Side-chain swaps in a nanobody against a Pseudomonas HeH/LEM domain-containing protein

The target is a HeH/LEM domain-containing protein from Pseudomonas.

Target sequence: MELTYSAQTTDFDPDKRYRNPQYFDKPESGVTKVTVVGDWPVVVEAYKAVQIEVDLVEPGGAAETDPAKMGVADLRDWLTAQGIEFDPKASKAEIVKLIPAS

Starting nanobody, numbered sequentially rather than by an antibody scheme: EVQLVESGGGLVQPGGSLTLSCAASGFTFSTNYFAWYRQAPGKKRELVAGIDEYGSTSYMDSVKGRFTISRDNAKNSVYLQMNSLRAEDTAVYYCATTLLVRGIYHFVWGQGTLVTVSS

Predicted structure:
């Protein structure tokens, strides 16, 4: 199971399992990956100590609705839905420049 | 019993308007964040708009300027005013809140109301 540790009070993604890091005690069992939103080193270090993958995300980007914060596969799908052409071999850094500013 | 009930969905032409309503019961309304989510056929459920307990709002980019979320604490209700509707707005719209219990966020969902935008 994958968990998202976030103190956010808004913008929840219904496909994610959220934990408030202010209530953090210890790593949960059965966890395969955690995403930590914001600066919560106690959570990060505790999960790293039990060899669980930890992904760090800045606040305001927890949901994958912002194309600038998507993984490359999701960003490609988003650009295609917008009608924006791109080189299918281009890196994320190259295609991120194609996101409309407004 | 904790409950959210949506209403106001229907069939509308492109460029038209609808107001969705969400009636909440069984918990303290005034201190909770509320959001509207939508799910089109074959797509993931996505966040459309949210409103916090202080009345601060947020919107997904594709609905900014067209949709307005509001709340009425006296009526325990949340609203979504949808203007300038487009075919891509067709979806089942869900009202939701999150309850924080012992460090875990729990979603509370309504049953949804269908909005169809078709000429």
């Amino acid at each position: 199971m994958e968990l998202t540790y976030s103190a956010q009070t808004t913008d929840f993604d219904p496909d994610k399992r959220y934990r408030n890091p202010q209530y953090f005690d210890k790593p949960e069992s059965g966890v395969t990956k955690v995403t930590v939103v914001g600066d919560w080193p106690v959570v990060v270090e505790a999960y790293k100590a039990v060899q669980i993958e930890v992904d760090l995300v800045e606040p305001g980007g927890a949901a994958e609705t912002d194309p600038a914060k998507m993984g490359v596969a999701d960003l490609r799908d988003w650009l295609t839905a917008q009608g924006i052409e791109f080189d299918p071999k281009a890196s994320k850094a190259e295609i991120v420049k194609l996101i409309p500013a407004s | 019993e904790v409950q959210l009930v949506e209403s106001g969905g229907g069939l509308v032409q492109p460029g038209g308007s609808l107001t969705l309503s969400c009636a909440a019961s069984g918990f303290t309304f005034s201190t909770n964040y509320f959001a509207w989510y939508r799910q089109a056929p074959g797509k993931k459920r996505e966040l459309v708009a949210g409103i916090d307990e202080y009345g601060s709002t947020s919107y997904m980019d594709s609905v900014k300027g067209r949709f307005t979320i509001s709340r009425d604490n006296a009526k325990n209700s949340v609203y979504l005013q949808m203007n300038s509707l487009r075919a891509e707005d067709t979806a089942v719209y869900y009202c939701a809140t999150t309850l924080l219990v012992r460090g875990i966020y729990h979603f509370v969902w309504g049953q949804g109301t269908l909005v169809t935008v078709s000429s």

All structures and outcomes here are computed predictions, and none has been tested by experiment.

The first design puts aspartate in place of Ser58, in the binder's CDR2. Predicted affinity decreases sharply. Ser58 hydrogen-bonds to the target's Asp11, whereas the variant has no reliable modelled pose. A likely reason is that the swap replaces a hydrogen-bond donor with a negative charge facing another negative charge. The starting nanobody remains the working design.

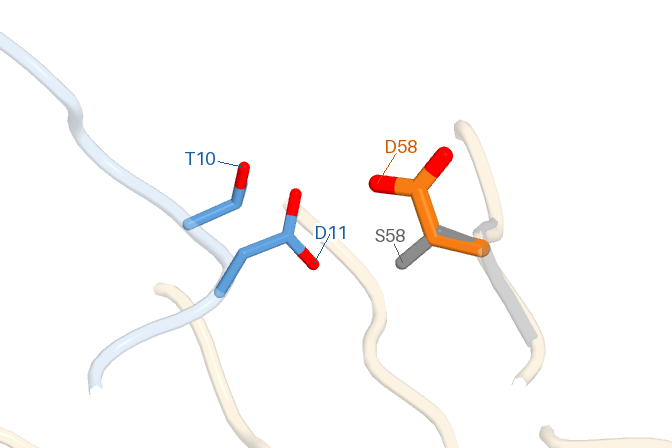
Aspartate in place of Ser58, laid onto the starting pose near target Thr10 and Asp11, with the old side chain gray, the new one orange and target residues blue. Dashes in these pictures mark polar contacts in a single prediction; the text counts only contacts that most of the models share.

Next comes valine in place of Thr98, in CDR3, and predicted affinity increases greatly. Both side chains rest against the target's Phe12. They are similar in shape, but valine has a methyl where threonine has a hydroxyl, which probably suits the nonpolar ring better. Elsewhere, binder Tyr105 gains a hydrogen bond to the backbone of target Ser6, while binder Phe107 loses contact with target Tyr18. Val98 joins the working design.

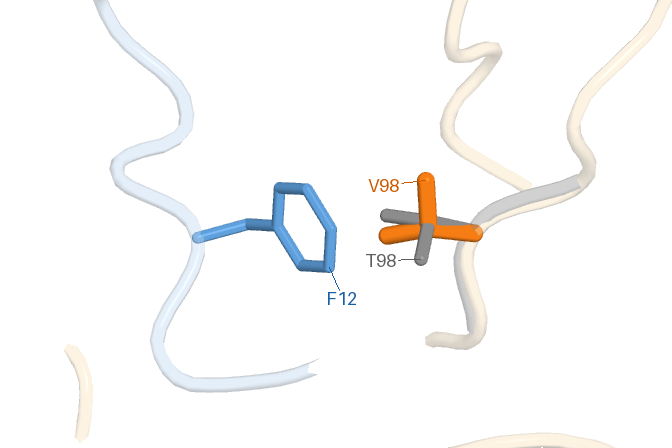
Valine in place of Thr98, beside target Phe12.

Tryptophan in place of Tyr33 and methionine in place of Phe34, both in CDR1, are together expected to enhance affinity. Tyr33 lies against target Thr10 and Phe12 and hydrogen-bonds to the backbone of Asp11. Tryptophan gives up that bond but packs against all three residues, so its broader ring may cover this loop better. Position 34 makes no lasting target contact with either side chain, though an indirect contribution cannot be excluded. The working design now carries Trp33, Met34 and Val98.

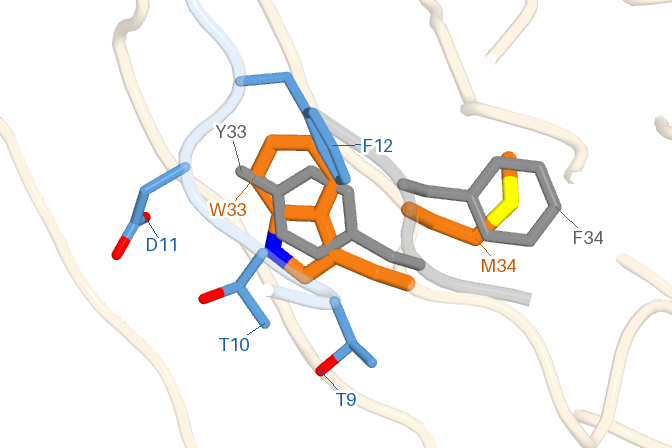
Tryptophan and methionine in place of Tyr33 and Phe34, with target Thr9 through Phe12.

With methionine in place of Trp33 and glycine in place of Ser58, predicted affinity decreases steeply. Methionine reaches only target Thr10, losing the ring's contacts with Asp11 and Phe12, and glycine has no hydroxyl to offer Asp11. Both swaps loosen the hold on the same target loop, so either could be responsible, and neither is kept.

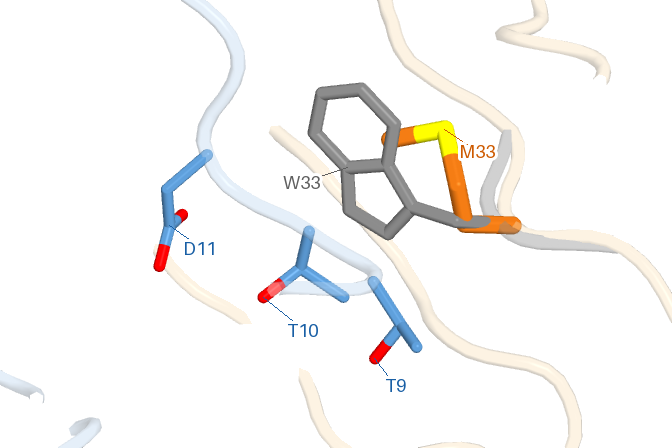
Methionine in place of Trp33, near target Thr9, Thr10 and Asp11.

Another design has phenylalanine in place of Ser58 and histidine in place of CDR3's Tyr105. It is expected to reduce affinity and is set aside. Phe58 only grazes target Asp11, where serine makes a hydrogen bond. His105 keeps the packing against target Phe12, Tyr18 and Asn20 and the backbone pairing with Tyr18. However, it loses contact with Arg19, along with the hydrogen bonds to Asn20 and the backbones of Ser6 and Gln8. The smaller ring seems to do only part of tyrosine's job.

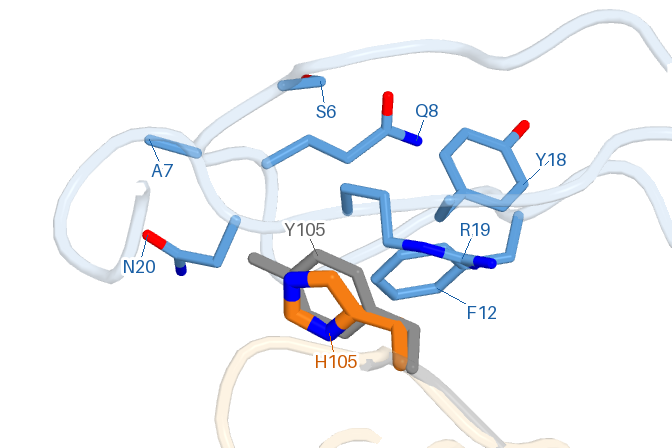
Histidine in place of Tyr105, among target Ser6, Gln8, Phe12 and Tyr18 through Asn20.

Tyrosine in place of Ile104, with tryptophan in place of Tyr105, brings a large decrease in predicted affinity. In the working design, Ile104 leans on target Arg19, and Tyr105 fits among Phe12 and Tyr18 through Asn20. The variant cannot be placed on the target with confidence, so its contacts are unknown. Two larger neighbours may crowd the stretch where CDR3 pairs with the target's strand. Both swaps are dropped.

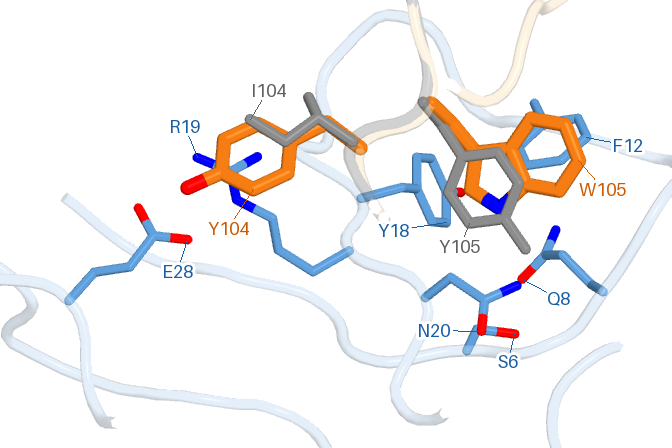
Tyrosine and tryptophan in place of Ile104 and Tyr105, laid onto the working design's pose near target Phe12, Tyr18 and Arg19.

Putting methionine in place of both Tyr105 and Phe107 is expected to reduce affinity greatly. Met105 still touches target Phe12 and Tyr18, but its only remaining hydrogen bond is the backbone one to Tyr18. Met107 keeps target Phe12 and Pro14 while losing Asp13, and binder Leu100 loses contact with target Asn20. Flexible nonpolar chains appear to be poor substitutes for this pair of flat rings, which the working design retains.

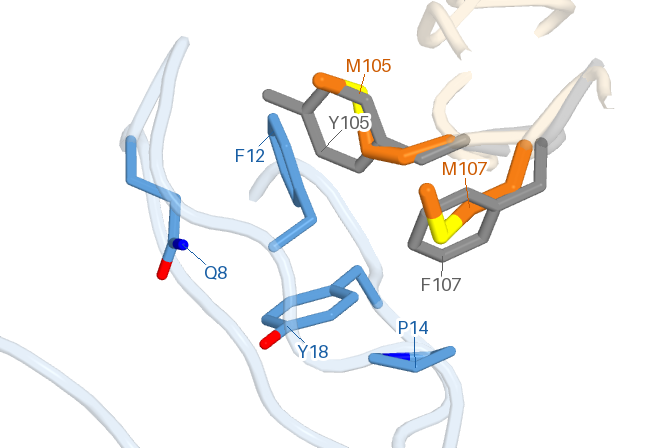
Methionines in place of Tyr105 and Phe107, with target Gln8, Phe12, Pro14 and Tyr18.

The next design combines threonine in place of Gly103 with methionine in place of Phe107, both in CDR3. Predicted affinity decreases markedly, and the pair is not kept. Thr103 preserves the backbone hydrogen bond with target Asn20 and adds packing against Tyr23, on a target helix, while Met107 again loses Asp13. These small contact changes hardly explain so large a loss. Glycine may allow a backbone shape that threonine strains, but its effect cannot be separated from that of the missing ring.

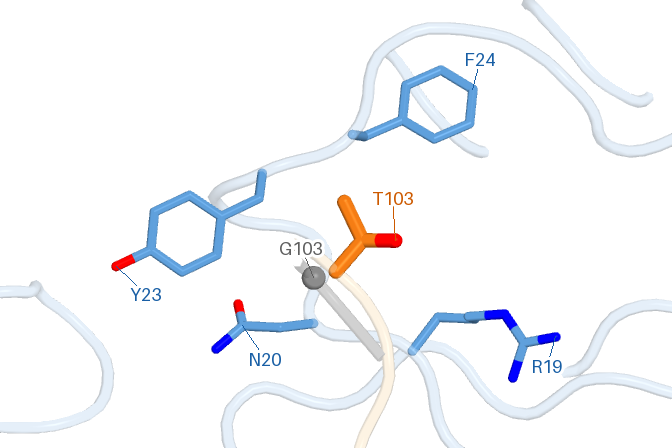
Threonine in place of Gly103, near target Arg19, Asn20, Tyr23 and Phe24.

With isoleucine in place of Val98, predicted affinity decreases. Both residues pack against target Phe12, so the contacts do not explain the difference. Taken with the threonine result, it suggests a snug space that favors a nonpolar side chain but has little room for an extra carbon. Valine stays.

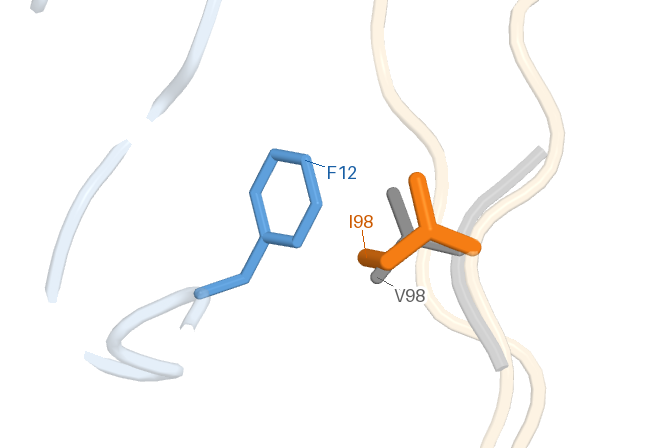
Isoleucine in place of Val98, beside target Phe12.

Aspartate in place of Ile104, paired with tryptophan in place of Tyr105, is expected to reduce affinity severely. Aspartate might seem a natural partner for target Arg19, which isoleucine packs against, but no dependable pose emerges. Both designs containing Trp105 behave this way, which casts suspicion on its bulk, although both also remove Ile104. The working design is unchanged.

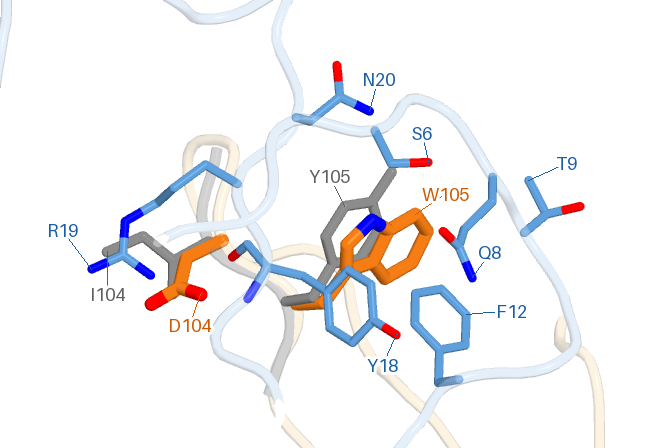
Aspartate and tryptophan in place of Ile104 and Tyr105, laid onto the working design's pose near target Phe12, Tyr18 and Arg19.

Aspartate in place of Tyr105, on its own, decreases predicted affinity sharply. All of this position's hydrogen bonds to the target disappear, including the backbone pairing with Tyr18. Only its packing against target Phe12 and Tyr18 survives, and the binder shifts its pose. This single swap isolates position 105: a short, charged side chain probably cannot fill the site and is costly to bury beside aromatic rings. Tyrosine is retained.

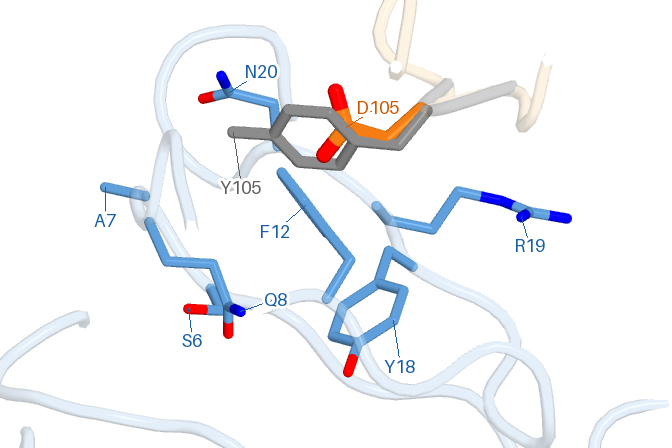
Aspartate in place of Tyr105, among target Ser6, Gln8, Phe12 and Tyr18 through Asn20.

A design with glycine in place of CDR2's Asp52 and glutamate in place of Gly103 shows a large decrease in predicted affinity. Position 52 is marginal to the interface, brushing target Thr10 before and Asp77 after. Glu103 keeps the backbone bond to target Asn20 and gains packing against Tyr23. The contacts leave the loss unexplained, though it again fits a preference for glycine at 103. Neither swap is carried forward.

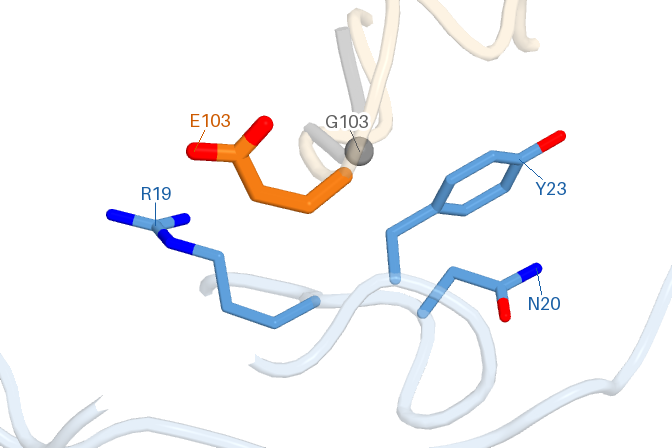
Glutamate in place of Gly103, near target Arg19, Asn20 and Tyr23.

Tyrosine in place of Trp33, with glutamate in place of CDR3's Leu99, is expected to reduce affinity. Tyr33 recovers its hydrogen bond to the backbone of target Asp11 but gives up tryptophan's packing on that residue. Position 99 has no persistent target contact either way. The result agrees with a preference for tryptophan at 33, although both comparisons with tyrosine include a second swap. Trp33 and Leu99 remain.

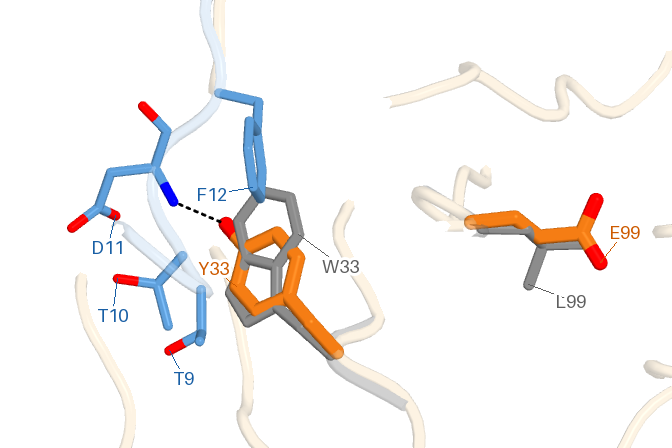
Tyrosine and glutamate in place of Trp33 and Leu99, with target Thr9 through Phe12.

When threonine goes in place of Gly103 and phenylalanine in place of Tyr105, predicted affinity decreases greatly. Phe105 preserves tyrosine's packing and backbone pairing but loses the hydrogen bonds to target Ser6, Gln8 and Asn20. Thr103 again adds contact with target Tyr23. The missing hydroxyl probably matters, yet the His105 design loses the same bonds at a smaller cost, so threonine may share the blame. Both swaps are discarded.

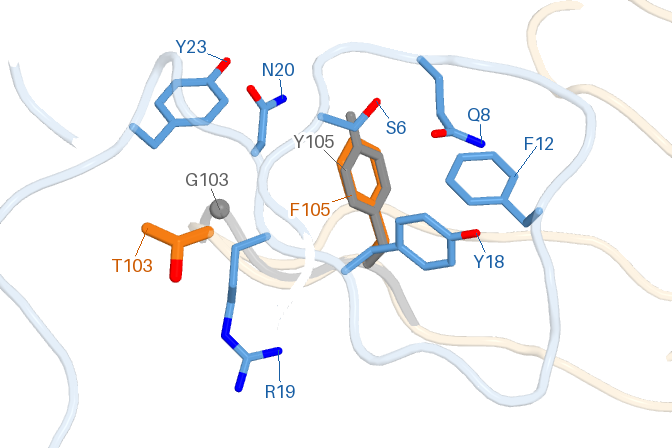
Threonine and phenylalanine in place of Gly103 and Tyr105, with target Ser6, Gln8, Asn20 and Tyr23.

Glutamine in place of Arg102 and leucine in place of Phe107, both in CDR3, together decrease predicted affinity. Either residue at 102 only skims target Tyr23. Leu107 holds on to target Pro14 but no longer reaches Phe12 or Asp13, making the lost ring the likelier cause. The working design keeps Arg102 and Phe107.

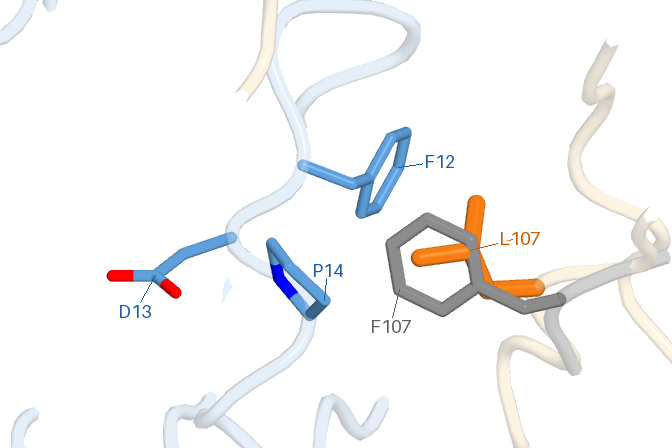
Leucine in place of Phe107, beside target Phe12, Asp13 and Pro14.

Threonine in place of Arg102, with aspartate in place of Tyr105, is expected to reduce affinity sharply. No trustworthy pose results, and the design is set aside. Arg102 has only a glancing contact with target Tyr23 to lose, whereas Tyr105 has a network of packing and hydrogen bonds. Since Asp105 alone causes a large predicted loss, it could account for this one.

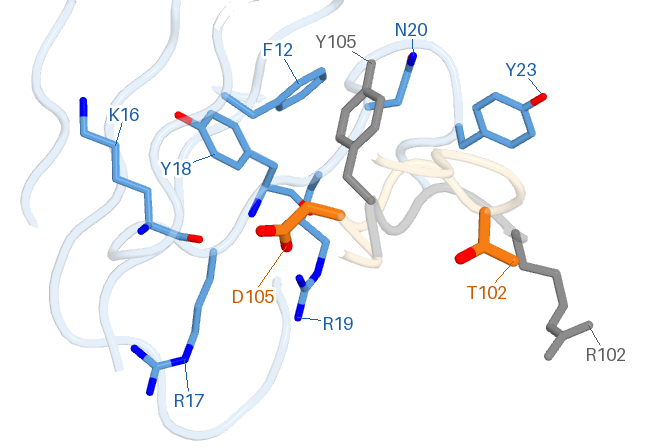
Threonine and aspartate in place of Arg102 and Tyr105, laid onto the working design's pose near target Phe12, Tyr18, Asn20 and Tyr23.

The best design overall is the working design with Trp33, Met34 and Val98. Its interface is confidently modelled, and its predicted affinity is far above that of the starting nanobody.

Final sequence: EVQLVESGGGLVQPGGSLTLSCAASGFTFSTNWMAWYRQAPGKKRELVAGIDEYGSTSYMDSVKGRFTISRDNAKNSVYLQMNSLRAEDTAVYYCATVLLVRGIYHFVWGQGTLVTVSS

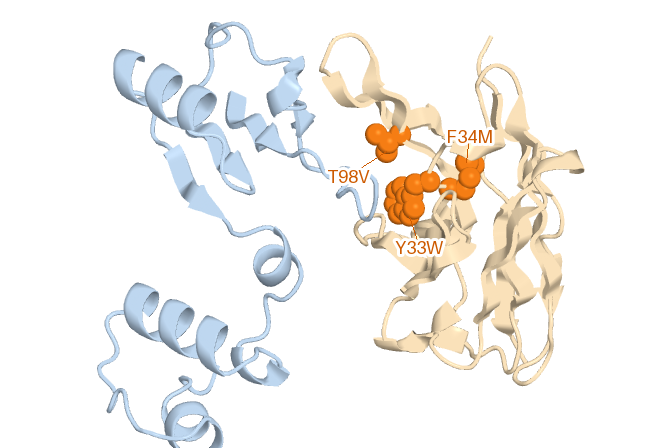
The whole final complex, with the target pale blue, the binder pale orange and binder Trp33, Met34 and Val98 as orange spheres.

The predictions favor a binder that covers the target's loop from Thr10 to Pro14 and pairs with its backbone at Tyr18 and Asn20. Target Phe12 is central, surrounded by binder Trp33, Val98, Tyr105 and Phe107. Single swaps support a small nonpolar side chain at 98, tyrosine at 105 for both packing and hydrogen bonding, and serine at 58 facing target Asp11. Paired swaps suggest, less firmly, a broad ring at 33, glycine at 103, isoleucine at 104 and phenylalanine at 107.

Other modelled contacts are untested by swaps. In the binder's framework, Tyr37 and Trp109 lie against target Pro14, Leu47 meets Asp11, and Lys44 forms a salt bridge with Asp15. In CDR3, Leu100 rests on target Asn20 and Tyr23.

The predictions disfavor aspartate at binder positions 58 and 105, a polar or larger residue at 98, and designs that trade the rings at 33, 105 or 107 for flexible chains. They also give no reason to add bulk at 103, since every design that reaches target Tyr23 from there has much lower predicted affinity.